Target, a YCII-related domain-containing protein from leotiomyceta: MSSSAPTKEWLVQIPDHPNALDKRLAVRPQHLDGLKPKIDAGIVVFGGATLSKQPAEGEGPDMTGSVMLIKANTEEEVREFLENDPYTKGGAWNPKEAKIWPFKCAVRSAL

Starting binder, a nanobody (VHH): DVQLVESGGGLVQAGGSLRLSCAASGFTFSDYWMYWGRQAPGKGREWVSDIESDGRYTYYASSVKGRFTISRDNAKNTLYLQMNNLKPEDTALYYCVKLPNLLIRGSGIVWGQGTQVTVSS

Co-folded model of the target and the binder:
């Protein structure tokens, strides 16, 4: 039978492979399309891209990876989430270098 | 209902230029990143270029960088792709895509039907 909805939070930092920006952008539509229902279901609580530096005025962001707060019952479920994402399958995310922490969110503001 | 209608394709000789347009309706165009993709005969879909919602930043596949320019006119709800120095390998069905905005509930991906570009040698 189904388990209870996940309540445990995991902070995830996953870097891209070196020089992966083209690959990231090539599969970004599939990534966003797959991510949207997980955001709507409350499984992905926040997310964003890491940058190599804060861009200067007029400079585009140089994305180097992702940080997310994910709800899941186990760390293994989080690793499966990362492995199955289009960013991993498309060669952008490097899941072998992912860092996953059990997490207790204390403060969060809406965008 | 969301619609994306591409135009501007056609037959052109190698070295020539074309300008594609994608007319958008049924959503707030300026809230969304837009994307050009293409599909050559017998091949999978390929990313060509993205542009951020306000037009500030653009991104290109290495195969088209320096030859293609993506742009948008948010006042006219129109996405553009200027294609210069066209090569036979650029022959494909070109389609625009509305990417999801993760901050907007119900904002899903939408694909255009495409416009054919054929580059003869």
């Amino acid at each position: 039978m189904s388990s209870s909805a996940p309540t445990k939070e995991w902070l995830v930092q996953i870097p891209d492979h070196p020089n992966a920006l083209d690959k990231r952008l090539a599969v970004r539509p599939q990534h966003l399309d797959g991510l949207k229902p997980k955001i709507d279901a409350g499984i992905v609580v926040f997310g964003g891209a890491t940058l190599s530096k804060q861009p200067a005025e007029g400079e585009g962001p140089d994305m180097t990876g992702s940080v997310m707060l994910i709800k899941a019952n186990t760390e293994e479920e989080v690793r499966e989430f990362l492995e199955n994402d289009p960013y991993t399958k498309g060669g952008a995310w490097n899941p072998k270098e992912a860092k996953i922490w059990p997490f207790k969110c204390a403060v969060r503001s809406a965008l | 209902d969301v619609q994306l209608v591409e135009s501007g394709g056609g037959l052109v000789q190698a070295g020539g230029s074309l300008r594609l347009s994608c007319a958008a309706s049924g959503f707030t165009f300026s809230d969304y990143w837009m994307y050009w993709g293409r599909q050559a005969p017998g091949k999978g879909r390929e990313w060509v270029s993205d542009i951020e919602s306000d037009g500030r930043y653009t991104y290109y596949a290495s195969s088209v960088k320096g030859r293609f320019t993506i742009s948008r006119d948010n006042a006219k709800n129109t996405l553009y792709l200027q294609m210069n120095n066209l090569k036979p390998e650029d022959t494909a069905l070109y389609y625009c895509v509305k990417l999801p905005n993760l901050l907007i509930r119900g904002s899903g991906i939408v694909w255009g039907q495409g416009t054919q570009v054929t580059v003869s040698s």

The site combines a helical stretch of the target, from L21 to D40, with loop residues between P55 and M63 and at L111. The nanobody sets CDR1, CDR3 and framework W47 against the helical part, while CDR2 reaches the loop. Numbering is sequential along each chain, without an antibody scheme. All structures and outcomes here are computed predictions, with no affinity measurements behind them.

## Y57H and L102G

True or false: with Y57H in CDR2 and L102G in CDR3, the nanobody no longer binds as well as the starting design, our first incumbent?

True, it is predicted to bind less well. H57 hydrogen-bonds to the backbone of target E59 and G60 but lacks the tyrosine's packing against G58 and P61. L102 rests on target L32, K36 and I39, whereas glycine only grazes I39. Either loss of packing could be responsible.

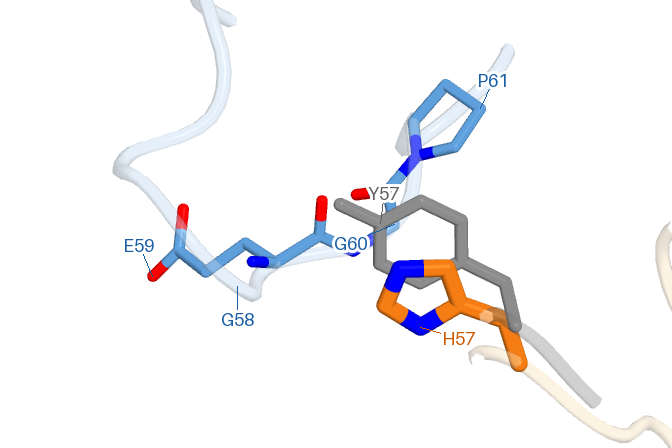
Y57H beside target G58, E59, G60 and P61, with the old side chain gray, the new one orange and target residues blue. Each close-up shows one of several predicted models, with close polar atoms joined by dashes; some don't hold up in repeat predictions, and the text doesn't count them.

## Y59R and L102E

Would the variant with Y59R in CDR2 and L102E in CDR3 be a stronger or a weaker candidate for binding?

Much weaker, the prediction suggests. In the incumbent, Y59 lies against target L25, and L102 against L32, K36 and I39. The variant cannot be placed reliably, so its contacts are unknown, though putting charges on largely nonpolar surfaces is a plausible cost.

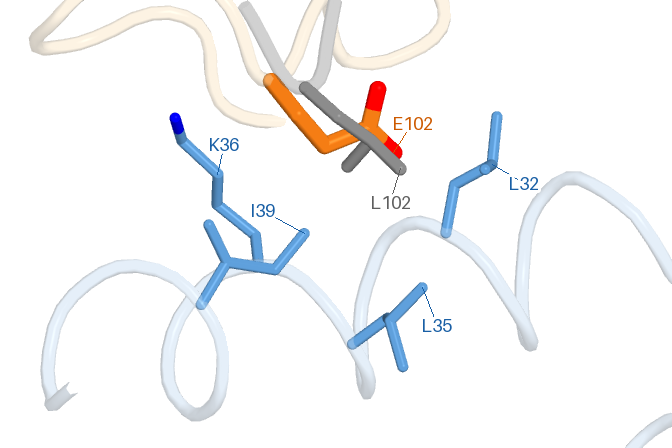
L102E laid onto the incumbent's pose, near target L32, L35, K36 and I39.

## P100F

What is the best estimate: does P100F in CDR3 strengthen, weaken or preserve binding?

It weakens binding, by this computed estimate. Both side chains contact target L32. Elsewhere, binder Y57 loses its hydrogen bond to the target E59 backbone, while binder D50, Y59 and S62 gain contacts with target R28, P61 and D22, respectively. These changes do not readily explain the decline; proline's rigidity may help shape CDR3.

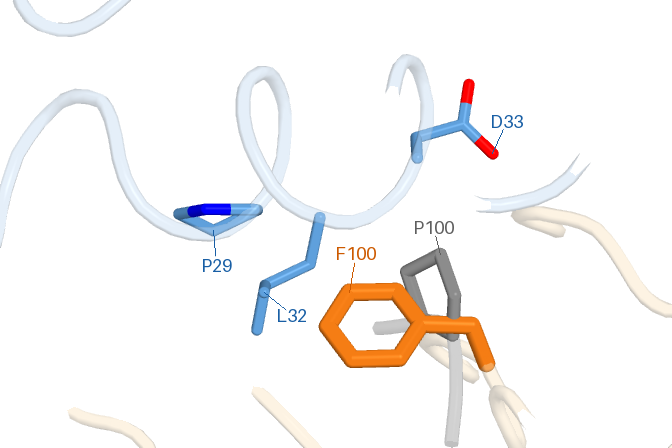
P100F with target P29, L32 and D33.

## N101V and I104F

How do N101V and I104F in CDR3 change binding?

They erode predicted binding. Position 101 only brushes target K36 before and after, and position 104 keeps its backbone hydrogen bond to that lysine. Binder L102 even gains packing with target L35, so the contacts leave this result unexplained.

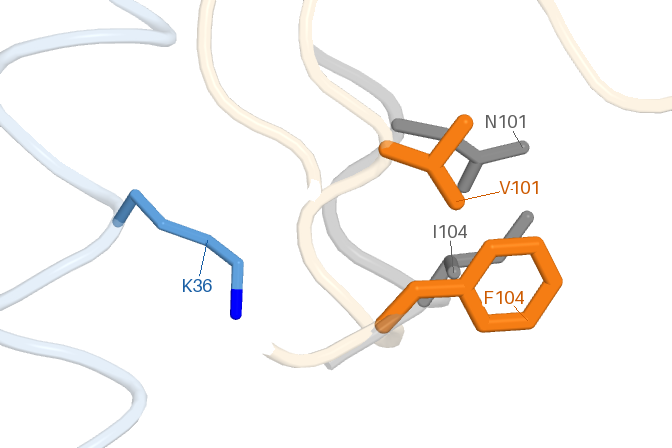
I104F and N101V around target K36.

## W33A and N101A

True or false: with W33A in CDR1 and N101A in CDR3, the nanobody no longer binds as well as the incumbent?

False; it is expected to bind about as well. Binder position 33 gives up its packing on target R28, and binder Y57 its hydrogen bond to target E59. Meanwhile, the backbones of A101 and L102 bond to target K36, and binder Y59 reaches target P61. Gains may offset losses, and the starting design remains the incumbent.

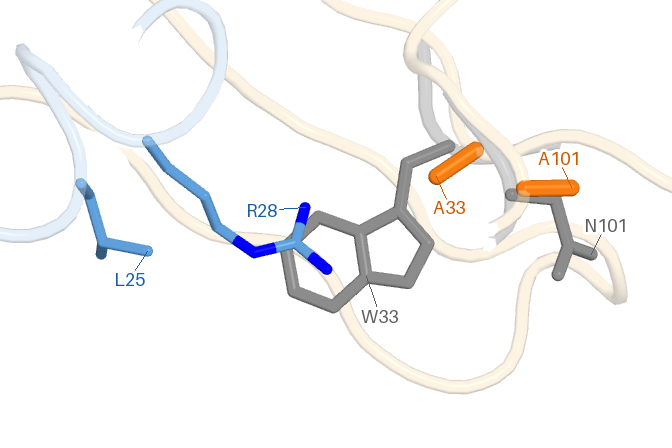
W33A and N101A, shown with target L25 and R28.

## P100S and I109V

Would P100S and I109V, both in CDR3, make a stronger or a weaker candidate?

Weaker, it seems from the modelling. Serine still meets target L32, as proline does. I109 spans target P29 and D33, but the shorter valine reaches only D33. The lost contact or a more flexible loop could be the cause.

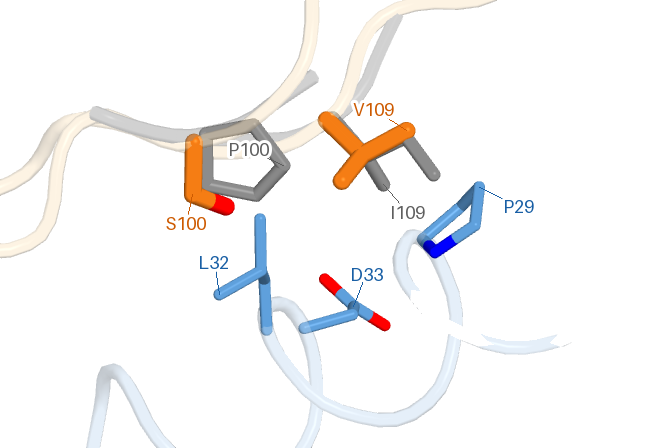
I109V and P100S beside target P29, L32 and D33.

## Y59V, R105Q and I109K

Is binding likely to be strengthened, weakened or preserved by Y59V in CDR2 with R105Q and I109K in CDR3?

Greatly weakened, by this prediction. In the incumbent, Y59 contacts target L25, R105 skims target K36 and D40, and I109 covers target P29 and D33. No dependable arrangement emerges for the variant. Less bulk at 59 or a charge near target P29 might hurt, but no substitution can be singled out.

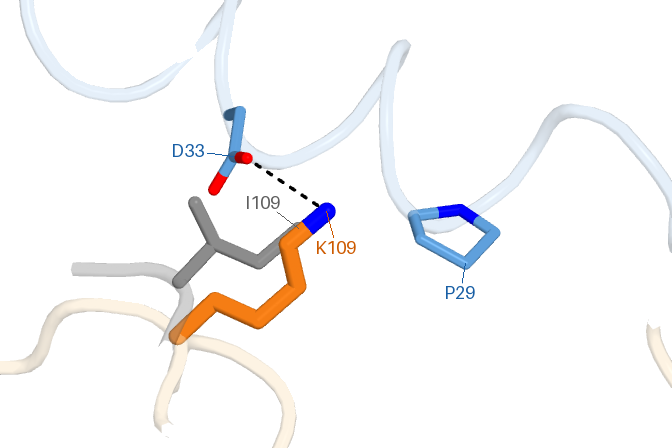
I109K with target P29 and D33.

## Y35H and I109P

Briefly, what do Y35H in CDR1 and I109P in CDR3 do to binding?

They boost modelled binding, and this variant becomes the incumbent. Histidine keeps the tyrosine's contact with target P29, and proline covers target P29 and D33 as isoleucine does. Framework S62 adds a backbone hydrogen bond to target D22. The smaller residues may let the nanobody settle more favorably, although such similar contacts offer little explanation.

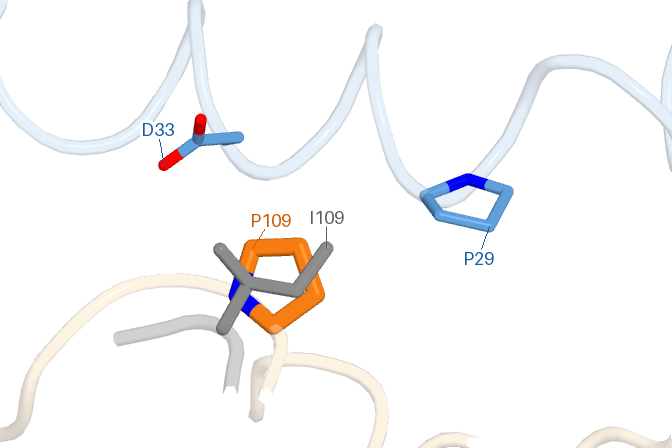
I109P next to target P29 and D33.

## H35L and Y59M

True or false: with H35L in CDR1 and Y59M in CDR2, binding falls short of the incumbent's?

True, it is predicted to be far weaker. Leucine at binder position 35 all but loses the histidine's contact with target P29. M59 retains target L25, P61 and M63, the tyrosine's partners in the incumbent, and adds G60. Binder D50 gains a salt bridge to target R28, but W33 and P109 come away from target R28 and P29. Looser packing on this helix may be the cost.

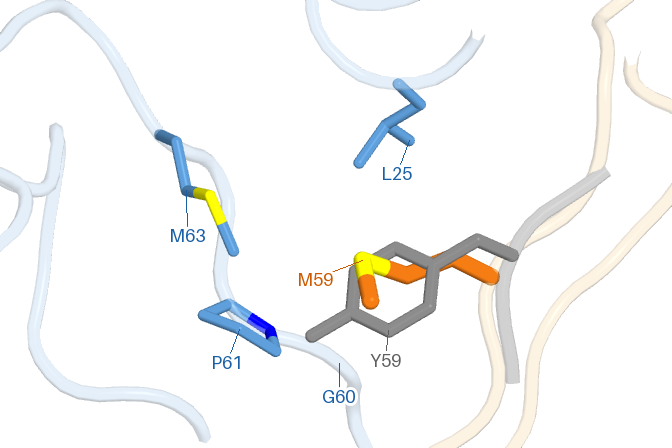
Y59M among target L25, G60, P61 and M63.

## Y59M, L102W and L103Y

Would Y59M in CDR2 with L102W and L103Y in CDR3 give a stronger or a weaker candidate?

Weaker, as modelled. W102 and Y103 keep the leucines' partners, but M59 trades target L25, P61 and M63 for G60. The nanobody shifts, picking up contacts at target P29, Q30 and G58, while its W33, I104 and P109 lose their respective holds on target R28, K36 and P29. The bulkier CDR3 may force a poorer fit.

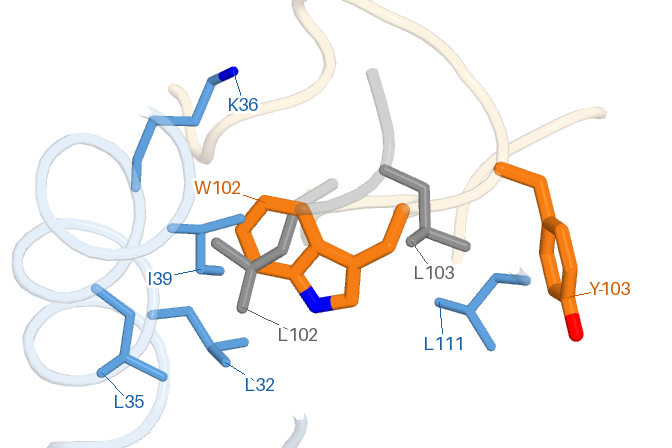
L102W and L103Y with target L32, L35, K36, I39 and L111.

## L102P

On a best estimate, does L102P in CDR3 strengthen, weaken or preserve binding?

It weakens binding, by this calculation. Leucine reaches target L32, K36 and I39, while the compact proline meets only L32. Binder R105 gains packing against target D40, apparently too little to compensate in this setting.

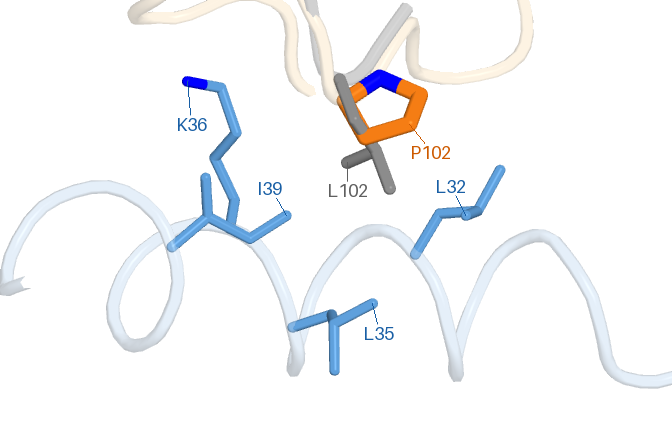
L102P facing target L32, L35, K36 and I39.

## W33Y

In short, how does W33Y in CDR1 affect binding?

It erodes computed binding. Tryptophan lies against target R28, which tyrosine scarcely reaches, although binder D50 gains a salt bridge to that arginine. Lost packing may matter here. The earlier W33A variant loses it too without a penalty, perhaps because that variant, which includes N101A, gains bonds to target K36.

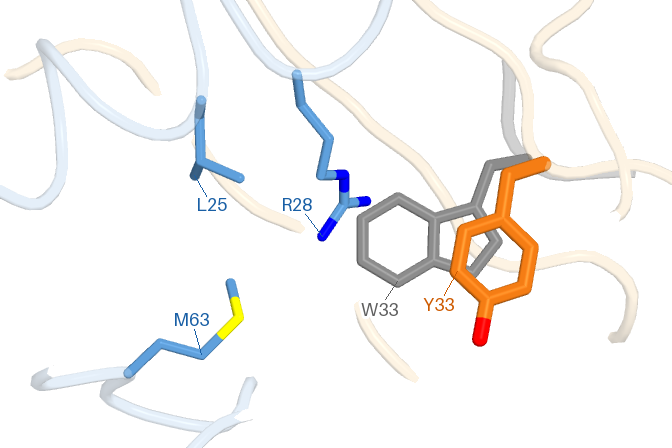
W33Y near target L25, R28 and M63.

## W33Y and L99W

True or false: with W33Y in CDR1 and L99W in CDR3, the nanobody binds less well than the incumbent?

True, and by a large predicted margin. W33 and L99 sit against target R28 and P29 in the incumbent, but the variant's placement is too uncertain to assign contacts. Since W33Y alone costs less, the bulky tryptophan at 99 probably adds to the damage, possibly by crowding the helix.

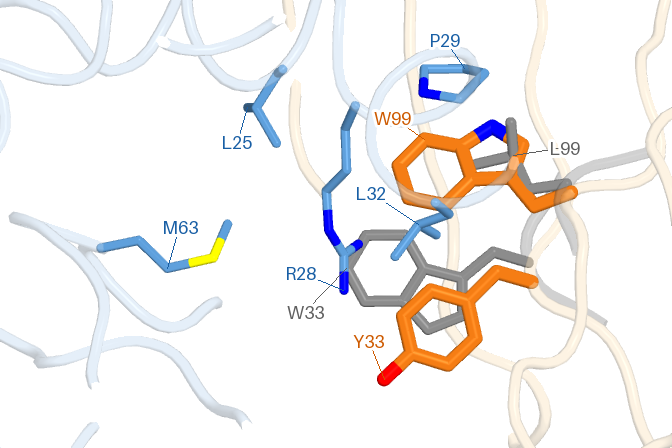
L99W and W33Y with target L25, R28, P29, L32 and M63.

## L99D, L102P and P109T

Would the CDR3 variant L99D, L102P and P109T be a stronger or a weaker candidate?

Stronger, the prediction suggests, and it becomes the incumbent. Position 99 exchanges packing on target P29 for a salt bridge with R28. Position 109 exchanges packing on target P29 and D33 for backbone and side-chain hydrogen bonds to D33. Binder P100 now lies against both P29 and D33, as binder H35 leaves P29.

P102 again keeps only target L32. Because L102P alone is unfavorable, the new polar pairings plausibly drive the gain, though neither is tested separately.

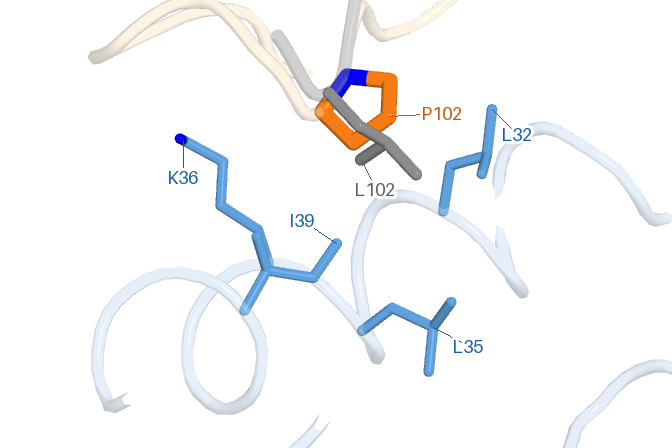
L102P alongside target L32, L35, K36 and I39.

## Y59W

What is the best estimate for Y59W in CDR2: is binding strengthened, weakened or preserved?

Strengthened, by this computed estimate, and the substitution is carried forward. Tryptophan keeps the tyrosine's packing on target L25, P61 and M63, extends it to G60, and hydrogen-bonds to the P61 backbone. Its broad ring and NH donor appear to suit this junction of helix and loop.

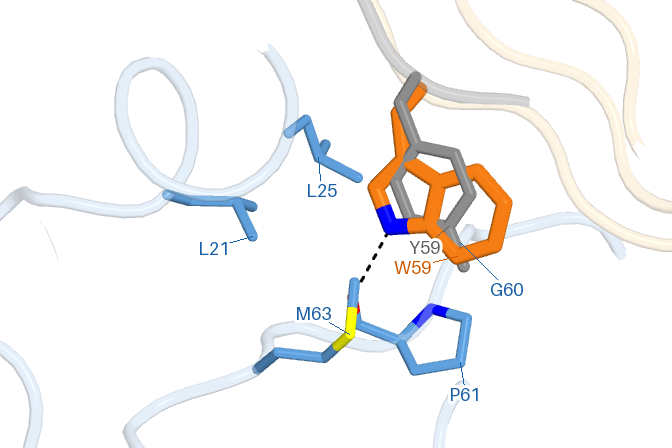
Y59W among target L21, L25, G60, P61 and M63.

## T109W

How does T109W in CDR3 change binding?

It erodes predicted binding. Tryptophan leans on target P29 and Q30 but gives up the threonine's hydrogen bonds to target D33. The added packing seems a poor exchange for that polar pairing.

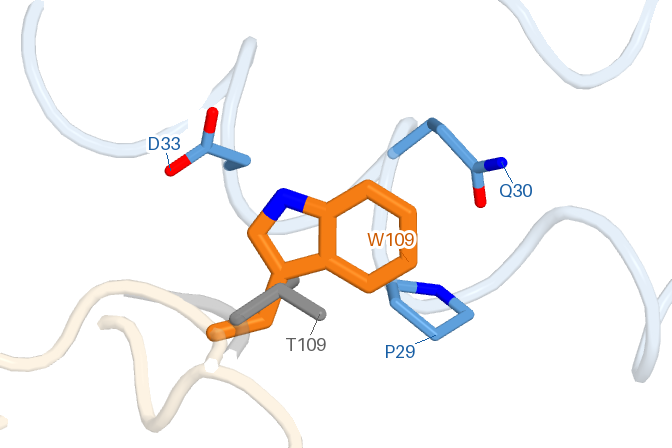
T109W beside target P29, Q30 and D33.

## What does this target want from a binder?

The best design carries Y35H, Y59W, L99D, L102P and I109T relative to the start, and is predicted to bind far better.

Its sequence: DVQLVESGGGLVQAGGSLRLSCAASGFTFSDYWMHWGRQAPGKGREWVSDIESDGRYTWYASSVKGRFTISRDNAKNTLYLQMNNLKPEDTALYYCVKDPNPLIRGSGTVWGQGTQVTVSS

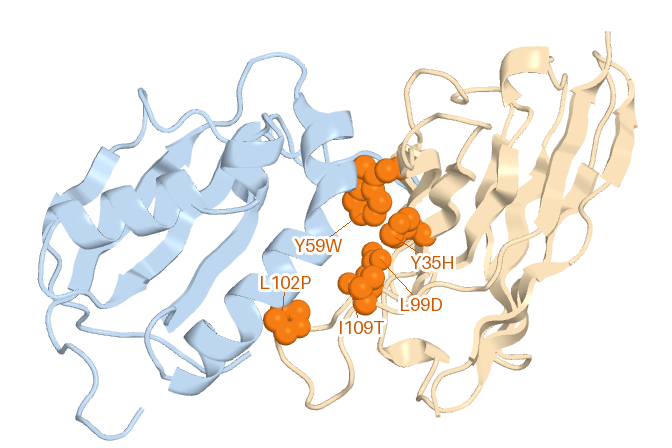
The whole final complex, with the target pale blue, the binder pale orange and side chains that differ from the start as orange spheres.

The predictions favor polar partners for the target's charged helical residues. In the best design, binder D99 pairs with target R28, T109 with target D33, S62 with target D22, and R105 with target D40, although their individual worth is not fully separated.

They also favor aromatic packing: W33 against target R28, W47 against target D22, L25 and A26, and Y57 along the target loop. Tryptophan at binder position 59, bridging target L25 and that loop, is the only substitution to improve the prediction on its own. In CDR3, P100 and P102 cover target L32 and L103 meets target L111, but proline at 102 is favored only in company with L99D and P109T.

The predictions argue against large aromatics at binder positions 99, 100 and 109, and against tyrosine at 33. Variants with arginine, valine or methionine at 59, or glycine, glutamate or tryptophan at 102, also fare worse, though always alongside other substitutions. Charge looks most promising where an opposite charge awaits it, and best avoided against the nonpolar surfaces of target L25, L32 and I39.